# Designing a minibinder against a Parachlamydiales topology modulation protein

The site on this topology modulation protein from Parachlamydiales posed a problem of mixed chemistry. It combined a strand's backbone hydrogen-bonding groups with aromatic, aliphatic and charged side chains, and an 80-residue minibinder had to accommodate them in one fold.

Target, possibly a single domain of the protein: MKKIPPKKIAVIGLPGSGKSTFASNLGRILEIPVHHLDRHMFEPDGKKKDKREFIEIQQAILSEEAWIVEGCSFSTFEMRFAKAEVLIYTETT

Starting binder: QLSREEKRKRFKREISEYVKEGLNDPLEFKTKKHKIRIFFKKEYLFALKNSSKGELTEEDIDDFLDRVTEFLKEVIEKLQ

Here is the predicted structure of the unmutated complex.
């Protein structure tokens, strides 16, 4: 018998802290979509996306019923923290 | 490597400022390579308790937290 786990999860940590791998494994186990913020920060040619466009993409993600978002963008952290049910902080030892 | 260590300290300080006001004490898990802390927002836990007053008991909330702990153990095992 299954209880409903948290559906809105923010994963944070510095680059190299394992947050991407942890978020991917968590999403697979929970069957929740995973979003990696750095993939939304850049255009396919490697140039930084407009900050307003990045914010709009993140807002669209955070409006869904279930999401895992991993990233270390502090400029938009408040957006994730305001809607997250669980925050997961990863560190390398 | 003062700049790497300074970045780490700044990151922790900034996160700590946001965390103190809204979260309970974390659940901690360690692997060989990682330390993982899991925070439940106080507002989320409070909303669960309040929304459940007619349908969910404190026992149901405790059972929910136990199940969250179990799925996180699975995730942590895969990081080892």
């Amino acid at each position: 018998m299954k209880k409903i786990p948290p559906k809105k999860i923010a994963v944070i940590g510095l680059p190299g802290s394992g947050k991407s791998t942890f978020a991917s494994n968590l999403g697979r186990i929970l069957e929740i979509p995973v979003h990696h913020l750095d993939r939304h920060m850049f255009e396919p040619d490697g140039k930084k996306k407009d900050k307003r466009e990045f914010i709009e993409i993140q807002q669209a993600i955070l409006s869904e019923e279930a999401w895992i978002v991993e990233g270390c963008s502090f400029s938009t952290f408040e957006m994730r923290f305001a809607k997250a049910e669980v925050l997961i902080y990863t560190e390398t030892t | 490597q003062l700049s790497r260590e300074e970045k780490r300290k700044r990151f922790k300080r900034e996160i700590s400022e946001y965390v103190k006001e809204g979260l309970n004490d974390p659940l901690e898990f360690k692997t060989k390579k990682h330390k993982i802390r899991i925070f439940f927002k106080k507002e989320y836990l409070f909303a669960l308790k309040n929304s459940s007053k007619g349908e969910l008991t404190e026992e149901d909330i405790d059972d929910f937290l136990d199940r969250v702990t179990e799925f996180l153990k699975e995730v942590i095992e895969k990081l080892q």

All structures and effects came from computation, and none from experiment. Each candidate was built from, and compared with, the best design so far, called the baseline. Swaps always refer to binder residues.

## 1. Y18->R

Predicted affinity rose. In the binder's first helix, Y18 had rested against target F77 and E78. Arginine kept F77, reached F81 and formed a salt bridge with E78. Its long stem and charged tip probably suited this acid among aromatic rings. The candidate became the baseline.

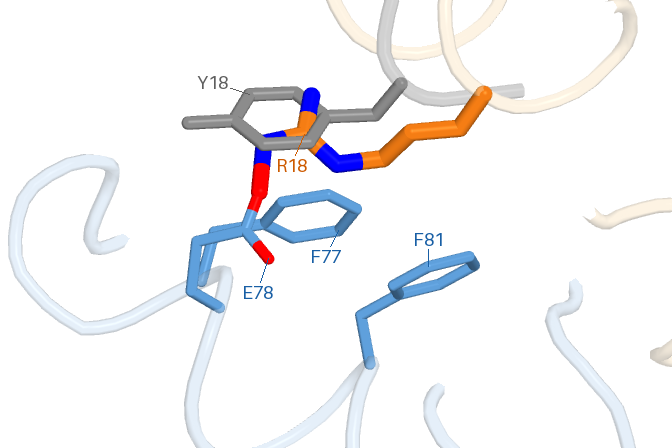
Y18->R beside target F77, E78 and F81, with the old side chain gray, the new one orange and target residues blue. In every panel, a dashed line is a polar contact in that particular model; a bond that most other predictions lack is treated as absent in the text.

## 2. L23->F/S52->N/D63->E/V75->A

These swaps were computed to be favorable and were kept. Loop residue 23 moved from target F81 to L87. In the third helix, A75 retained target F22 and met L26 in place of N25 and I29. Binder position 63 lost its salt bridge to target K3, while 52 remained out of contact. No single swap could be credited.

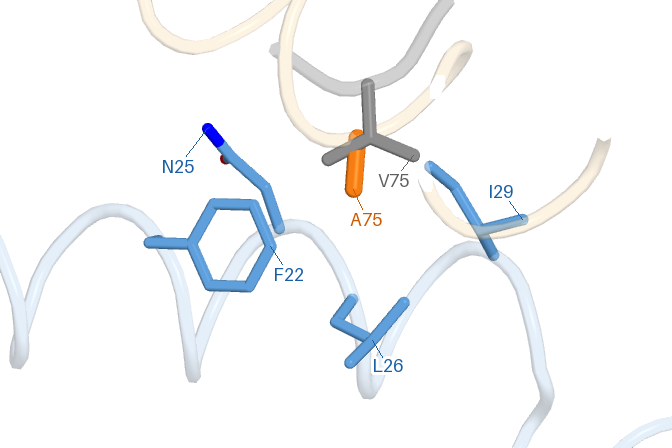
V75->A with target F22, N25, L26 and I29.

## 3. K35->E/R37->L

The pair was expected to help and entered the baseline. Both positions, on the binder's second strand, preserved their backbone hydrogen bonds to target E91 and Y89, respectively. Leucine still lay against Y89 but gave up arginine's salt bridge to E91, which E35 now touched. That salt bridge was evidently dispensable, though the contacts did not explain the gain.

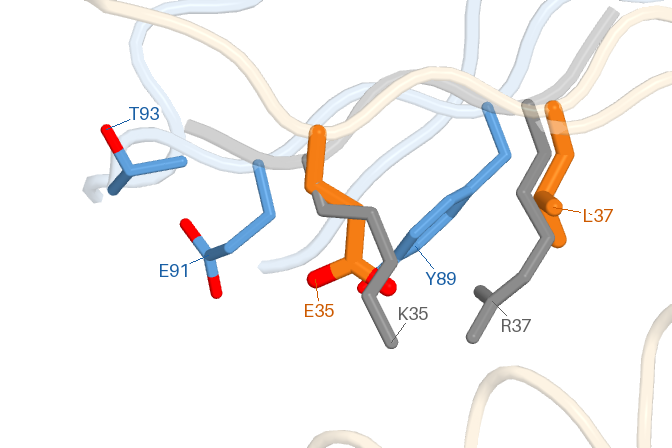
K35->E/R37->L with target Y89, E91 and T93.

## 4. F11->M

Predicted affinity held steady, so the baseline kept F11. In the first helix, methionine reproduced the ring's contacts with target I12, G13, L14, F74 and Y89 and added C72. This patch seemed to accept a sizable nonpolar side chain, aromatic or not.

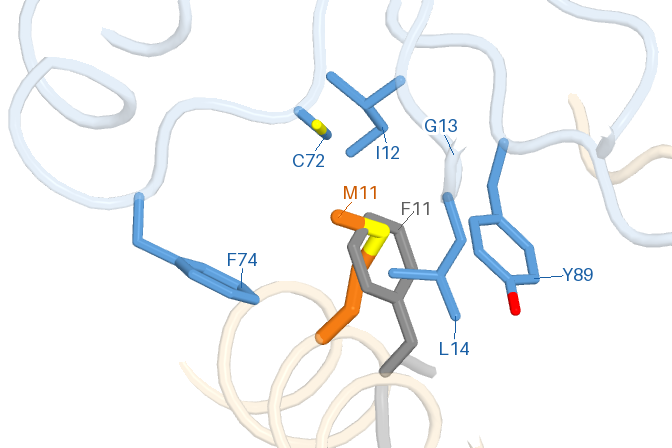
F11->M among target I12, G13, L14, C72, F74 and Y89.

## 5. Y44->F/F64->A/L79->I

This combination raised predicted affinity and was carried forward. In the second helix, F44 touched target P6 and E85 just as tyrosine had. A64 relinquished target I4, while I79 extended from target F22 to N25 and L26. Binder L72 also gained target P6 and V86, suggesting that the third helix had settled differently, though the swaps' shares were unresolved.

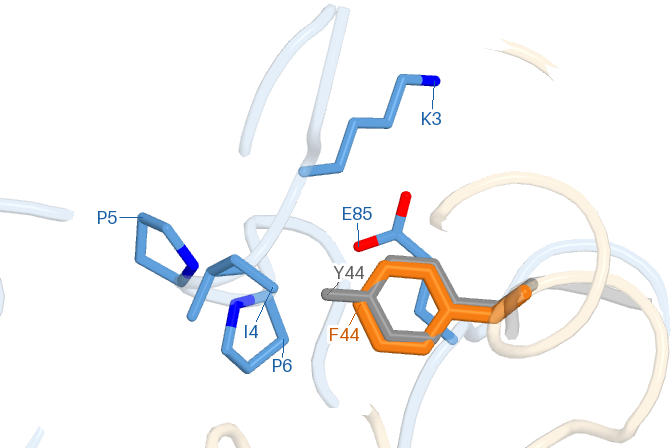
Y44->F with target K3, I4, P5, P6 and E85.

## 6. V19->A/I36->V

The computed effect was neutral, and neither swap was kept. A19, in the first helix, only grazed target F81 and L87 and lost F77. On the strand, V36 had just faint contact with isoleucine's partners, target F22 and T90. Trimming these nonpolar side chains appeared tolerable.

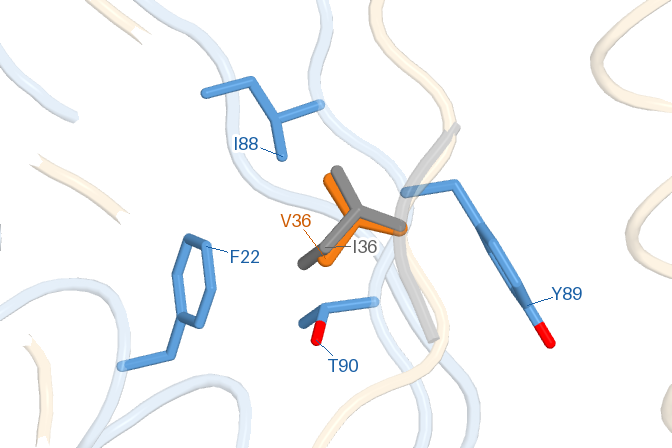
I36->V with target F22, I88, Y89 and T90.

## 7. R18->Y

This reversion was computed to be unfavorable, and R18 stayed. Tyrosine lay against target F77, E78 and F81 but lacked arginine's contact with F74 and its salt bridge to E78. Together with candidate 1, this supported the inference that the charge pair mattered.

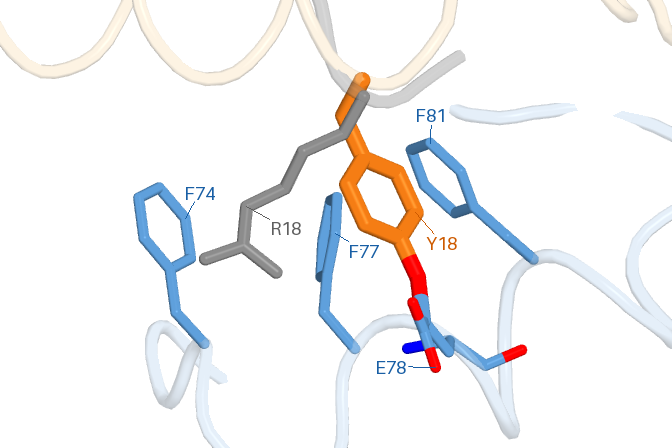
R18->Y with target F74, F77, E78 and F81.

## 8. G22->V

Predicted affinity fell, so glycine remained. Valine gave this first-helix position a new contact with target F81. However, binder R4 and R8 lost target L14, R4 lost its salt bridge to target E91, and binder E35 approached that acid's like charge. The added bulk may have displaced the helix.

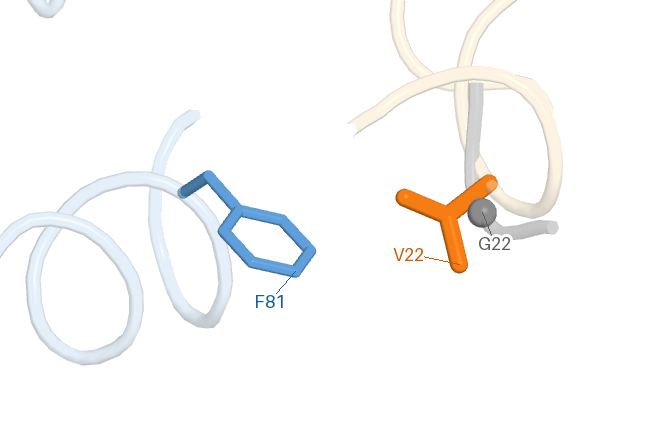
G22->V beside target F81.

## 9. F40->V/D60->T

Together these were expected to help, and they joined the baseline. On the strand, F40 had leaned on target V86, whereas valine merely brushed E85 and V86. Position 60, in the third helix, made no lasting target contact in either form. The contacts left the improvement unexplained.

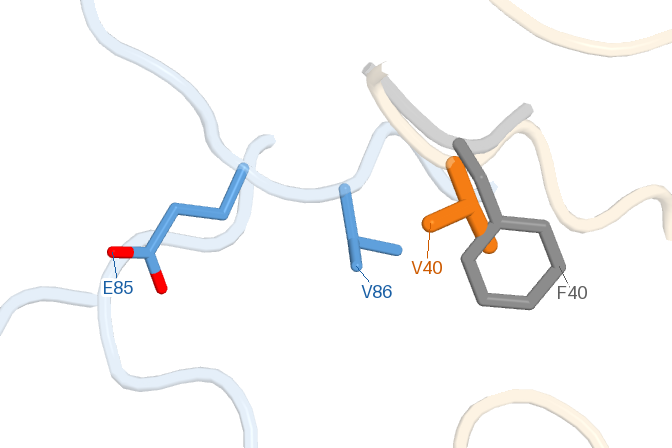
F40->V with target E85 and V86.

## 10. H34->Y/L48->I/G54->I

Predicted affinity was essentially unchanged, as was the baseline. Strand residue Y34 added target G18 and T92 to histidine's contact with F22. I48 kept target I4, and loop residue I54 skimmed target M1. Binder R8 lost its salt bridge to target E91, which may have offset the extra contact.

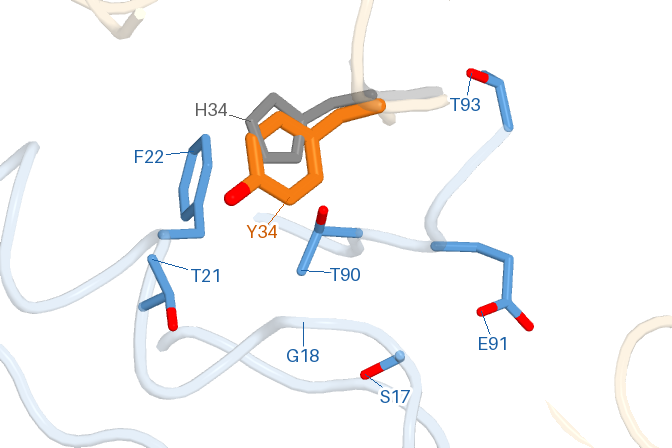
H34->Y with target S17, G18, T21, F22, T90, E91 and T93.

## 11. I15->V/E63->D

The pair was computed to make little difference and was set aside. The shorter V15, in the first helix, retained target I12 but no longer reached F77 or Y89. Neither acid at binder position 63 engaged the target. Modest shortening again seemed acceptable.

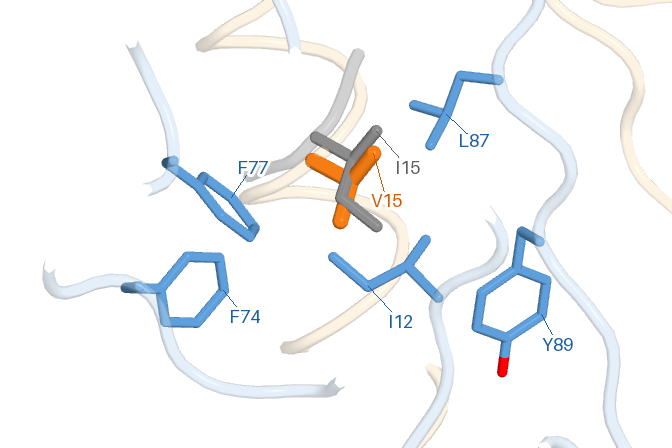
I15->V with target I12, F74, F77, L87 and Y89.

## 12. R4->P/K12->I

These swaps were expected neither to help nor to hurt, and the baseline stood. Near the start of the first helix, proline removed arginine's contact with target L14, hydrogen bond to the P15 backbone and salt bridge to E91. I12 met target Y89 as lysine had. R4 thus looked replaceable, although new contacts elsewhere, including binder F23 with target F81, may have compensated.

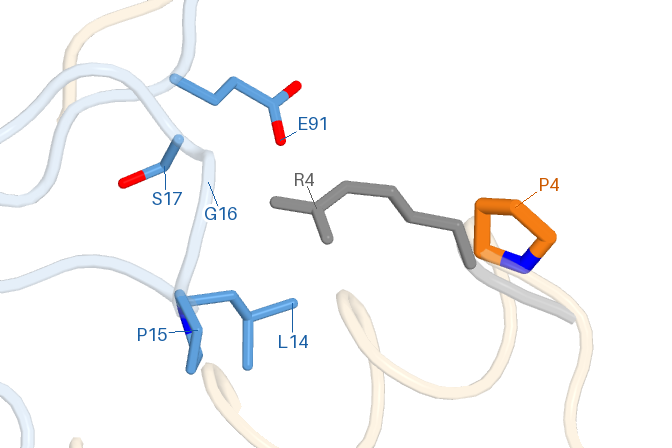
R4->P with target L14, P15, G16, S17 and E91.

## 13. R8->K/I76->Y

Predicted affinity dropped sharply, and both swaps were discarded. In the first helix, K8 still touched target L14 and E91 but lacked arginine's salt bridge. Y76, in the third, kept target F22, while binder H34 lost it. Since candidate 10 had tolerated losing the same salt bridge, crowding by tyrosine was a plausible but unproven cause.

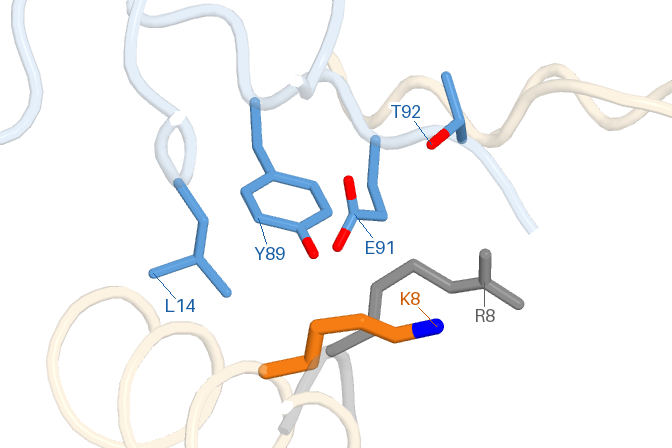
R8->K with target L14, Y89, E91 and T92.

## 14. V19->Q/N52->R

The candidate was computed to be unfavorable and was dropped. Glutamine abandoned valine's contacts with target F81 and L87, and R52, in the second helix, lost a marginal touch on target K2. Alanine had been tolerated at binder position 19, so a longer, polar side chain may have fitted this greasy patch poorly, although R52 could also have contributed.

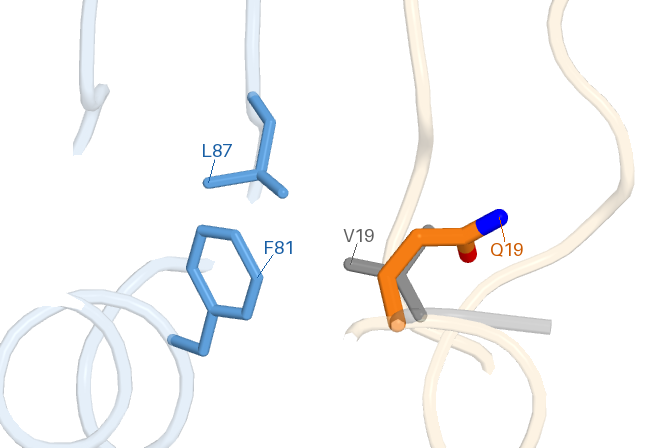
V19->Q with target F81 and L87.

## 15. K41->Q/L72->K

These swaps were expected to hurt badly and were rejected. Loop residue Q41 preserved the backbone pairing with target E85 but lost lysine's hydrogen bonds to the backbone of target F81 and A82. K72 left target P6 and V86 for F22. Either losing those bonds or placing a charge in a nonpolar seam could have been costly.

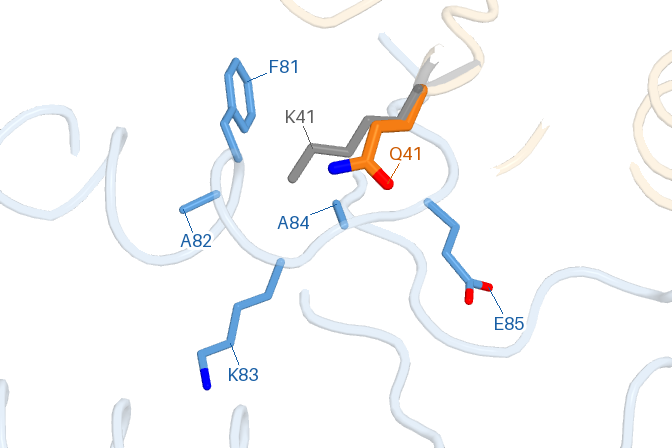
K41->Q with target F81, A82, K83, A84 and E85.

## 16. K7->H/E35->R/F44->K/E63->K

The computed effect was strongly unfavorable, leaving the baseline in place. H7 made firmer contact with target L14, and K63 remained away from the target. R35 and K44 formed salt bridges to target E91 and E85, respectively. Yet position 44 lost target P6, and binder R18 lost target F74 and its bridge to E78. The new charge pairs apparently could not repay the losses, though no swap was isolated.

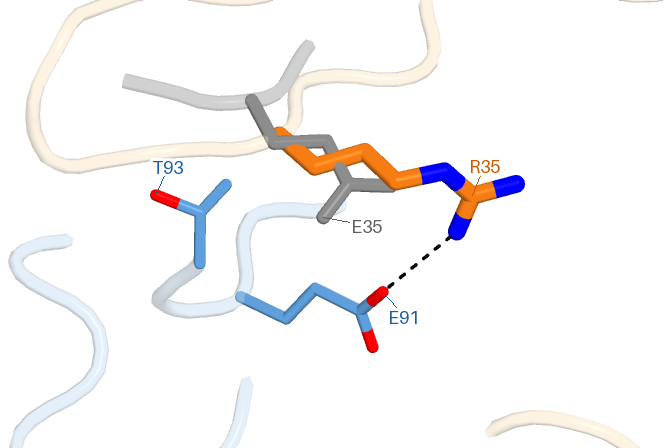
E35->R with target E91 and T93.

## What the target wants

Candidate 9 was the overall best, with a confidently modelled interface and far higher predicted affinity than the start. It combined the swaps from candidates 1, 2, 3, 5 and 9.

Final binder: QLSREEKRKRFKREISERVKEGFNDPLEFKTKKHEILIFVKKEFLFALKNSNKGELTEETIDEALDRVTEFLKEAIEKIQ

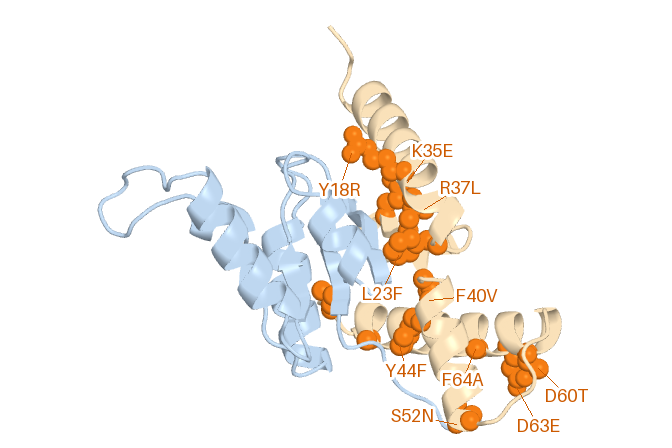
The final complex, with the target pale blue, the binder pale orange and side chains differing from the start as orange spheres.

The predictions favored a binder whose residues 35, 37, 39 and 41 paired through the backbone with target E91, Y89, L87 and E85, with nonpolar side chains on either side. Binder position 11 accepted phenylalanine or methionine near target F74 and Y89, while 15 and 19 suited compact aliphatic residues. Binder F44, F71 and L72 covered target P6, and I76 and I79 covered target F22.

The clearest computed preference was for arginine at binder position 18, bridging to target E78 beside the aromatic rings. Evidence from combined swaps also favored keeping binder R8 near target E91 and binder K41 against the target backbone at F81 and A82.

The predictions argued against valine in place of binder G22 and, less certainly, against tyrosine at 76 or polar and charged replacements at 19, 44 and 72. Added contacts and salt bridges were not expected to help when they came at the expense of the existing fit.